# Minibinder mutations at the surface of homoserine O-acetyltransferase

The binder covers a surface of homoserine O-acetyltransferase from Lactobacillaceae made of helices and the loops near the enzyme's N-terminus. The 93-residue minibinder meets it mainly through its first and third helices.

Target sequence: MTVLKLNGFTKNGPENYQVIPRLSLLVLNLMPNKQTTEKQINRLLTEVASPVSVTYMYPETHQWKHGNQRQLAQNYTTLSAIRNNYFDGLIVTGAPLEQLKFSDIDFWQEFVQIRDWSKTHTRSQLFTCWGAQAALYDDYAVPKIDLEQKIFGIYDNQLKTTRLPRSFLMPQSRFSKVDAKDILKVPELEILADNQATGPFFIQSQIANSLYVLGHPEYQADTLINEYQRDKTLAHPTEKPANLSLRNPLASYVRWHNSSLNLYQTWMDKIEEEKYHHERKQIQI

Starting binder: GPLTPAFAAQVRRTHAQVERLVAVVANPGAFASPEEYERHVRRHVRELRRLVREARRYVRNREERLVADDYAISAARRGLVGRVNARLWRAQQ

Backbone model:
């Protein structure tokens, strides 16, 4: 698939213009290493059968280190710059903020503004990991519940479809969860997949046209391994990632990466159907 | 059970072909026409399917079978992406 990068740290080559994008995507990148996460998302988008453009944004009210702020302003956009623009889809990344109260996060009010703005300026939103918990809390008062032990590894999430039992393998790296009972209290929310040990994983609001995924579909074969090795050298070493072969990581990767592609493909197919059905109605007189 | 060394070697070979196929699919600009692009995508899909068949000869347990099945899914998905790209490119001409 062709991905036309409208901004970001990675630039287009000439080959990116052979196929015109059918969908415009906006990414709110909340991860500390912007370039790593950007490359992961760009790569995932090249493997989906919908040609897209992608624009990256960051929260400008967050206190970034001096040099980081200048680089972000040169390569990413902000809500204030795009307030009057429309996008077909919004992707919101995770952030290493699970152990903070939402109200203690310096960009929390800007996050609320972006999420509220997205209801009228994007057709659909895909919230991932911390971004999913933040959006569930903001829109529906679903509490974020702190964990004593990190959910860290590859987890098999049971899809709730009654016709086909399907595994939905996904990497997870989080110190928090949402509780099924808190989601079930909200009439427009539906749990699409869960795991008995780790709880709700994949949640939908059809009315808001929003998806909430408590994992990292963009992770690559080495991402959890690198997190483990980084944290192993800290004062508080983390345990080995669950259900991941450190010896044979590609075998684990192919299993869950197909789930990530199916998630993105299904989400983007729905947006494309909605966009071109709606546009045909507006043109047809 | 765990992956046998022989099957793990097949995984590495098969995954290398997934990466080659992804690089072709993501780069339609390397080709002069949608027809040439689609031919190269099909060629790499056939090679990936051949490697999956070879890897299946080494399957000894359920876990290894599931891995081989997922590489077969990978071949089908990238083939689809290539066909969609070629179709959209033709429509732009």
């Amino acid at each position: 698939m062709t991905v036309l990068k409208l901004n970001g740290f990675t630039k287009n080559g000439p080959e990116n213009y052979q196929v015109i994008p059918r969908l415009s995507l906006l990414v709110l990148n909340l991860m500390p290493n912007k370039q790593t996460t950007e490359k992961q998302i760009n790569r995932l988008l090249t493997e989906v059968a919908s040609p897209v453009s992608v624009t990256y944004m960051y929260p400008e009210t967050h206190q970034w280190k001096h040099g980081n702020q200048r680089q972000l302003a040169q390569n990413y956009t902000t809500l204030s710059a795009i307030r009057n623009n429309y996008f077909d889809g919004l992707i919101v990344t995770g952030a290493p903020l699970e152990q903070l109260k939402f109200s203690d996060i310096d960009f929390w009010q800007e996050f609320v503004q972006i999420r509220d703005w997205s209801k009228t300026h994007t057709r659909s939103q895909l919230f991932t990991c911390w971004g999913a918990q933040a959006a569930l809390y903001d829109d529906y008062a679903v509490p974020k519940i702190d964990l004593e032990q990190k959910i860290f590894g590859i987890y098999d999430n049971q899809l709730k479809t009654t016709r086909l039992p399907r595994s939905f393998l996904m990497p997870q790296s989080r110190f928090s969860k949402v509780d099924a009972k808190d989601i079930l209290k909200v009439p427009e929310l539906e749990i699409l997949a869960d795991n008995q040990a780790t709880g709700p994983f994949f949640i939908q609001s059809q009315i808001a046209n929003s998806l909430y995924v408590l994992g990292h579909p963009e992770y690559q074969a080495d991402t959890l391994i690198n997190e483990y090795q980084r944290d192993k050298t800290l004062a508080h070493p983390t345990e080995k990632p669950a259900n991941l072969s450190l010896r044979n990581p590609l075998a684990s990767y192919v299993r869950w990466h197909n789930s990530s592609l199916n998630l993105y493909q299904t989400w983007m197919d729905k947006i494309e159907e909605e966009k071109y059905h709606h546009e045909r109605k507006q043109i047809q007189i | 059970g765990p992956l046998t060394p022989a099957f793990a070697a097949q995984v590495r070979r098969t995954h290398a072909q997934v990466e080659r196929l992804v690089a072709v699919v993501a780069n339609p600009g390397a080709f002069a026409s949608p027809e040439e692009y689609e031919r190269h995508v099909r060629r790499h899909v056939r090679e990936l399917r051949r490697l999956v068949r070879e890897a299946r000869r080494y399957v000894r347990n359920r876990e290894e079978r599931l891995v081989a099945d997922d590489y077969a899914i990978s071949a089908a998905r990238r083939g689809l992406v290539g066909r969609v790209n070629a179709r959209l490119w033709r429509a732009q001409q």

All structures and changes in binding described here are computed, not measured. Each round mutates the template, the best binder so far, and is compared with it.

## Along the target helix bearing V254 and R255

Round 1 combines V11I and D70N and ranks far worse, with no reliable pose. In the template, V11 of helix 1 rests on target L250 and A251, while D70 of helix 3 forms a salt bridge with target R255 and hydrogen bonds to target N258. Asparagine lacks the charge for that bridge and isoleucine adds bulk, so either could be responsible.

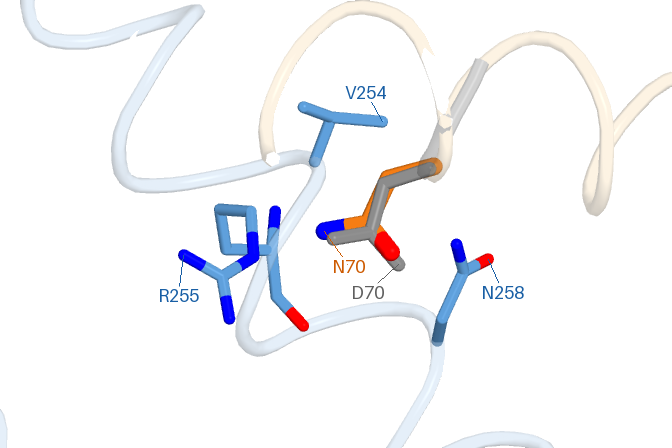
D70N overlaid on the template pose beside target V254, R255 and N258, with the old side chain gray, the new one orange and target residues blue. Each close-up shows one of several predicted models, with close polar atoms joined by dashes; the text counts only contacts that most of the models share.

In round 2, E63Q brings a large predicted loss. E63, in helix 3, has no stable target contact. Q63 only grazes target R255, and binder V67 stops packing against that arginine. Removing negative charge near R255 may matter, but the contacts do not explain so large a drop.

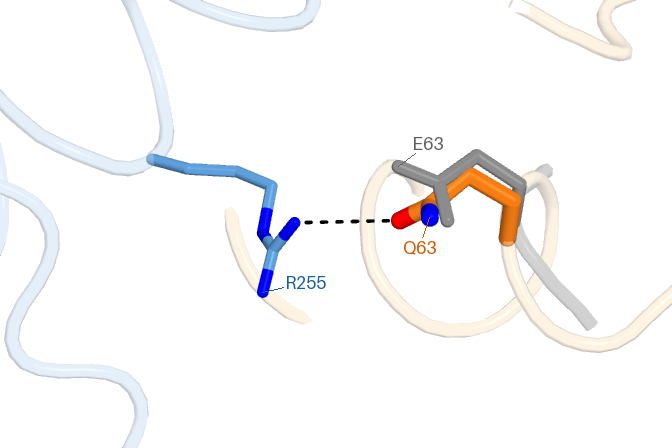
E63Q beside target R255.

With Y71S in round 3, predicted affinity is much lower and no dependable pose emerges. Y71, in helix 3, packs against target V254, and serine is probably too small and polar to cover that hydrophobic side chain.

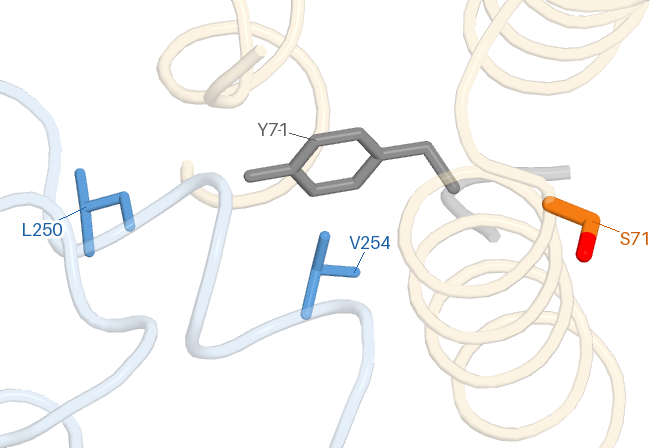
Y71S overlaid on the template pose, with target L250 and V254.

Round 4 pairs Y71N with S74L and ranks far worse, again without a trustworthy pose. It removes both the ring lying on target V254 and the S74 hydroxyl that hydrogen bonds to target N258. Losing the ring could suffice, given round 3, but the effects cannot be separated.

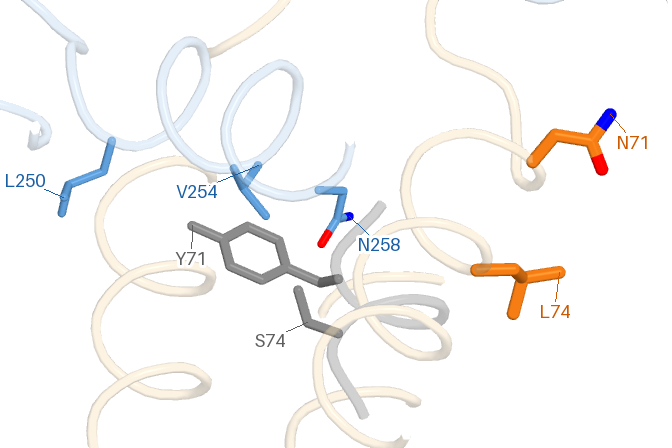
Y71N and S74L overlaid on the template pose, with target L250, V254 and N258.

## Beside the target's N-terminus

N85Y, in round 5, gives a large predicted loss and leaves the binder's placement uncertain. N85 lies late in helix 3 against target M1, where there may be too little room for tyrosine.

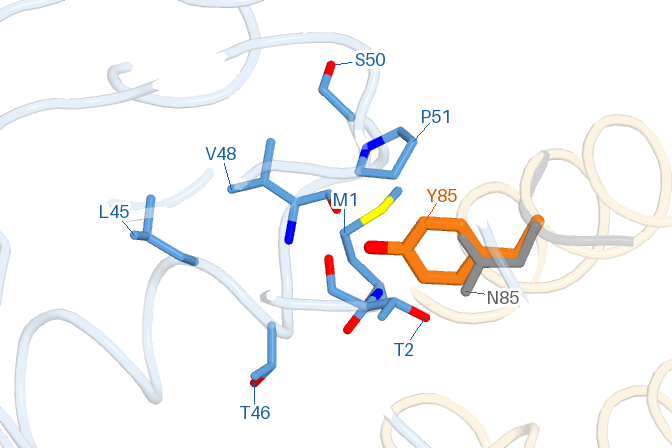
N85Y overlaid on the template pose, with target M1, T2, P51 and nearby residues.

Round 6 tries N85H, and predicted affinity is higher. Where asparagine touches target M1, histidine packs on target T2 and P51 and hydrogen bonds to the backbone of target A49. Binder A26 and P28 also gain contacts with T2. A compact polar ring seems to offer more packing than asparagine without the length of tyrosine. This variant becomes the template.

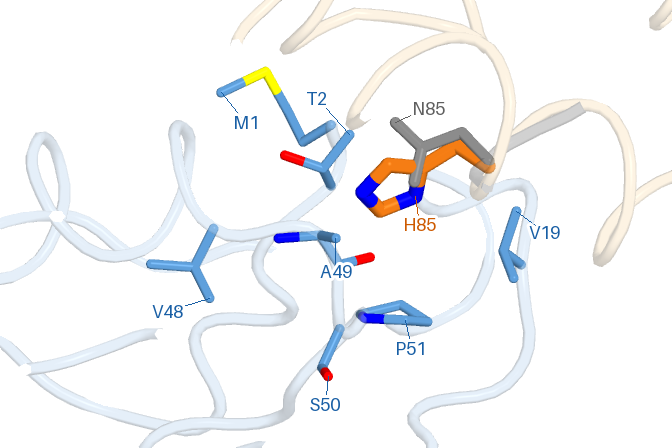
N85H among target M1, T2, V19, A49, P51 and their neighbors.

In round 7, L88N leaves the ranking about the same. L88, in helix 3, packs on target V19, R22 and P51, whereas asparagine only brushes target Y17 and P51. Binder H85 loses its bond to target A49, and binder W89 leaves target Q18. These contacts appear dispensable, and the template keeps leucine.

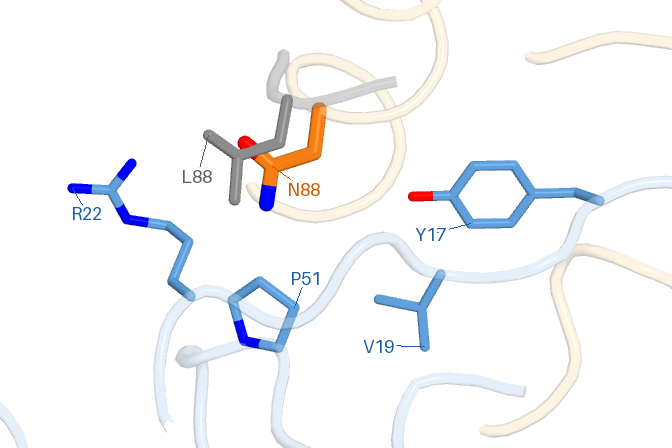
L88N with target Y17, V19, R22 and P51.

## The central face and the binder's ends

Round 8 combines Y71W and R78E for a large predicted loss, with no reliable pose. Tryptophan enlarges the ring on target V254, while glutamate replaces the salt bridge from R78, in helix 3, to target E47 with a pairing of like charges. Crowding and repulsion are both plausible causes.

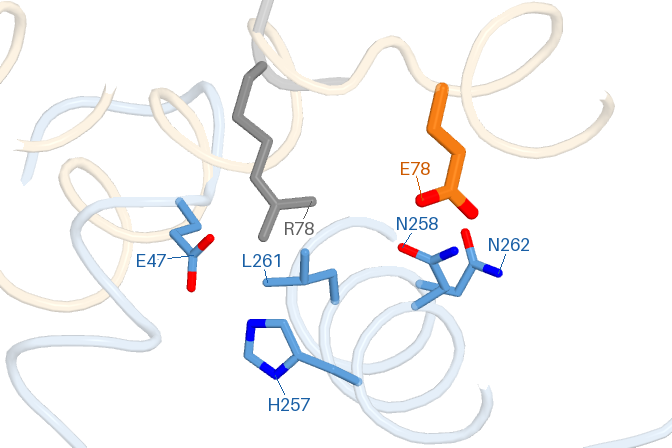
R78E overlaid on the template pose, with target E47, H257, N258, L261 and N262.

L3S ranks far worse in round 9. L3, in the binder's N-terminal loop, packs on target N248. In the variant the pose shifts, and serine contacts target P96, E98, K150 and F175 instead, while binder A26 and W89 lose their target contacts. Leucine may help hold this end in place, and the new hydrogen bonds apparently do not compensate.

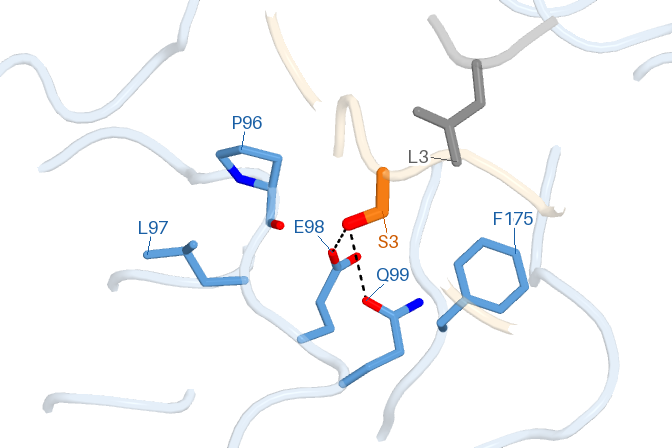
L3S with the earlier binder overlaid on the new pose, near target P96, L97, E98, Q99 and F175.

For R77V with W89S, in round 10, predicted affinity is far lower and the pose is unresolved. R77, in helix 3, packs on target L261 and N262 and hydrogen bonds to N262, a reach that valine lacks. W89 lies on target Q18, but that contact disappears harmlessly in round 7, which points tentatively to R77V.

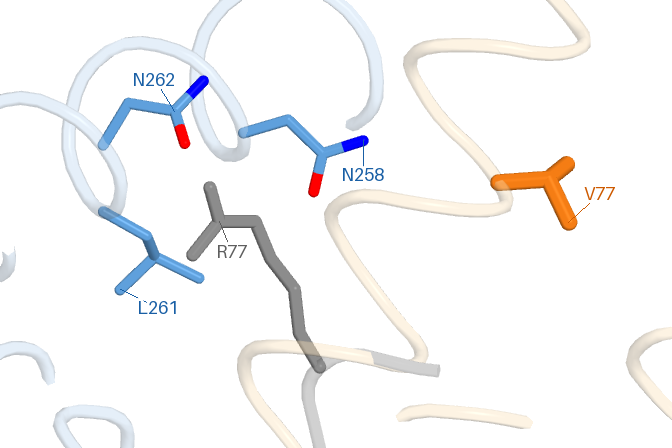
R77V overlaid on the template pose, with target N258, L261 and N262.

Round 11, V67F with S74H, ranks far worse and yields no credible pose. In helix 3, V67 packs on target A251 and R255, and S74 only skims target N258 in this template. Both mutations put rings in place of small side chains, which may hold the helices apart, though neither is tested alone.

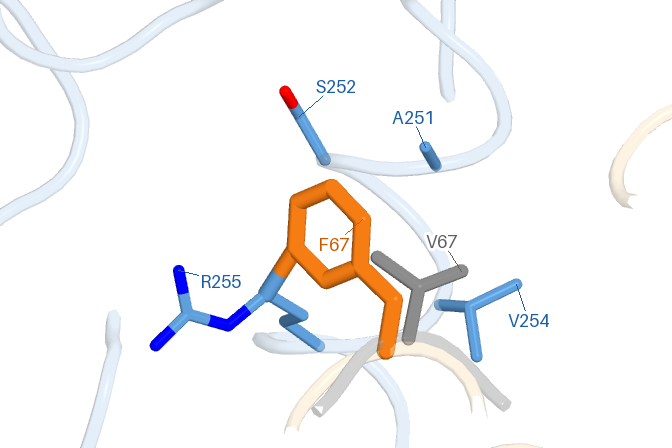
V67F with target A251, S252, V254 and R255.

## Around target E47 and the adjoining loops

V22Y and R78L together give a predicted gain in round 12. In helix 1, V22 reaches only target E47, whereas tyrosine spreads across target R43, T46 and E47. L78 trades the salt bridge to E47 for packing against it. Binder S74 regains its hydrogen bond to target N258 and binder V81 adds packing, while binder A26 and P28 lose contacts. Broader coverage of the target helix may outweigh the lost charge pair, but neither mutation can be credited alone. Both enter the template.

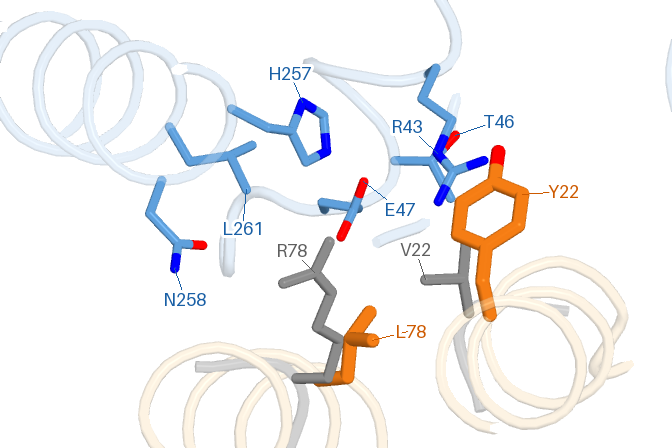
V22Y and R78L with target R43, T46, E47, H257, N258 and L261.

Round 13 introduces Y22F and L88M, with essentially no change in predicted affinity. Phenylalanine covers the same target residues as tyrosine, suggesting that the ring matters more than the hydroxyl. Methionine keeps leucine's packing on target V19 and P51 and adds target M1 and R22, to no evident benefit. Neither is carried forward.

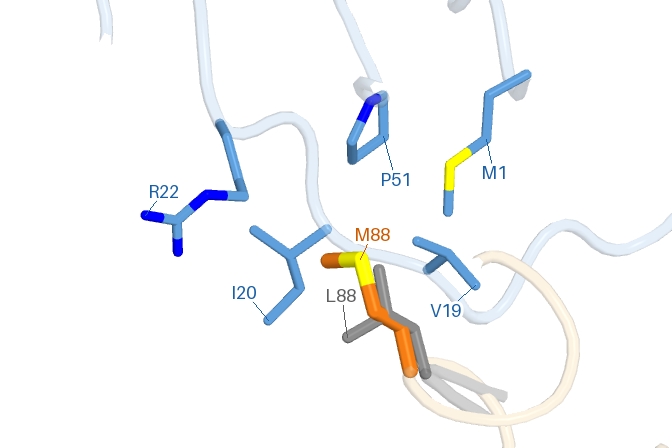
L88M with target M1, V19, I20, R22 and P51.

In round 14, S74N ranks about level with the template, which stays as it is. Serine's hydrogen bond to target N258 gives way to glancing contacts with target E47, H257, N258 and L261, so that bond appears to be optional.

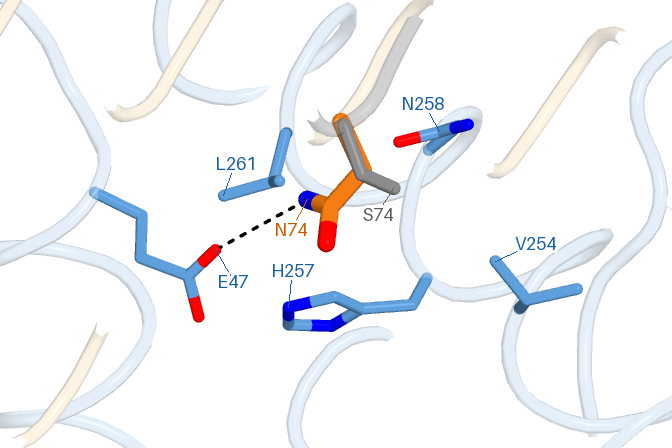
S74N with target E47, V254, H257, N258 and L261.

V81I, in round 15, makes little difference to predicted affinity and is not kept. Both side chains pack from helix 3 onto target M1, E47 and A49. Binder Q92 gains a hydrogen bond to the backbone of target Q18, while binder S74 loses its bond to target N258 and binder H85 and L88 leave target V19. These changes may roughly cancel.

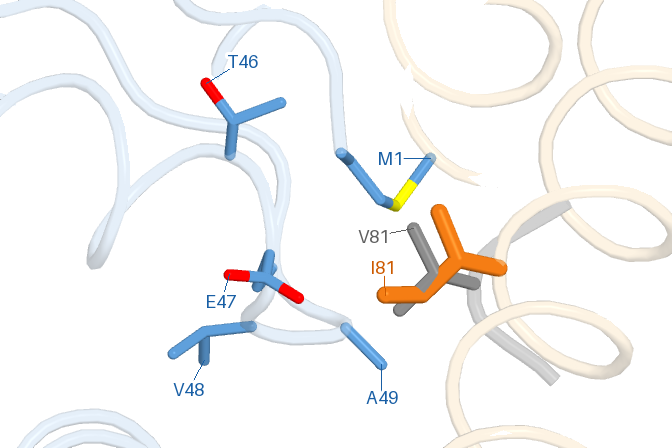
V81I with target M1, T46, E47, V48 and A49.

## What the predictions favor

The best design is the round 12 variant, carrying V22Y, R78L and N85H. It ranks far better than the start, and its interface is predicted with confidence.

Final binder: GPLTPAFAAQVRRTHAQVERLYAVVANPGAFASPEEYERHVRRHVRELRRLVREARRYVRNREERLVADDYAISAARLGLVGRVHARLWRAQQ

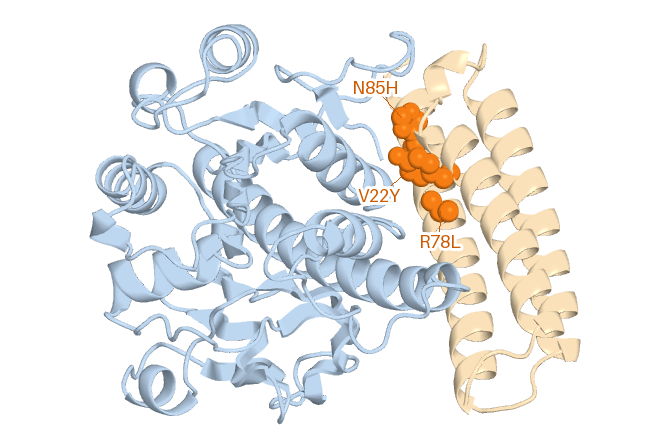
The final complex, with the target pale blue, the binder pale orange and side chains that differ from the start as orange spheres.

Against target A251, V254, R255 and N258, the predictions favor the binder's original helix 3 residues: compact V67, acidic D70 and aromatic Y71, with R77 reaching target L261. Of these, only Y71 is tested alone. Binder E63 and L3 are also best retained, despite their sparse contacts.

Around target R43, T46 and E47, they favor an aromatic ring at binder position 22 together with leucine at 78. Binder position 85 suits histidine, which in the final model packs on target M1, Y17 and V19 and hydrogen bonds to target T2. There is latitude elsewhere on the binder: serine or asparagine at 74, valine or isoleucine at 81, and leucine, methionine or asparagine at 88.

The changes to avoid in the binder are serine at 3 or 71, glutamine at 63 and tyrosine at 85. On the weaker evidence of paired mutations, the predictions also discourage neutralizing D70, shortening R77, placing bulky side chains at 67 and 74, and setting an acid opposite target E47.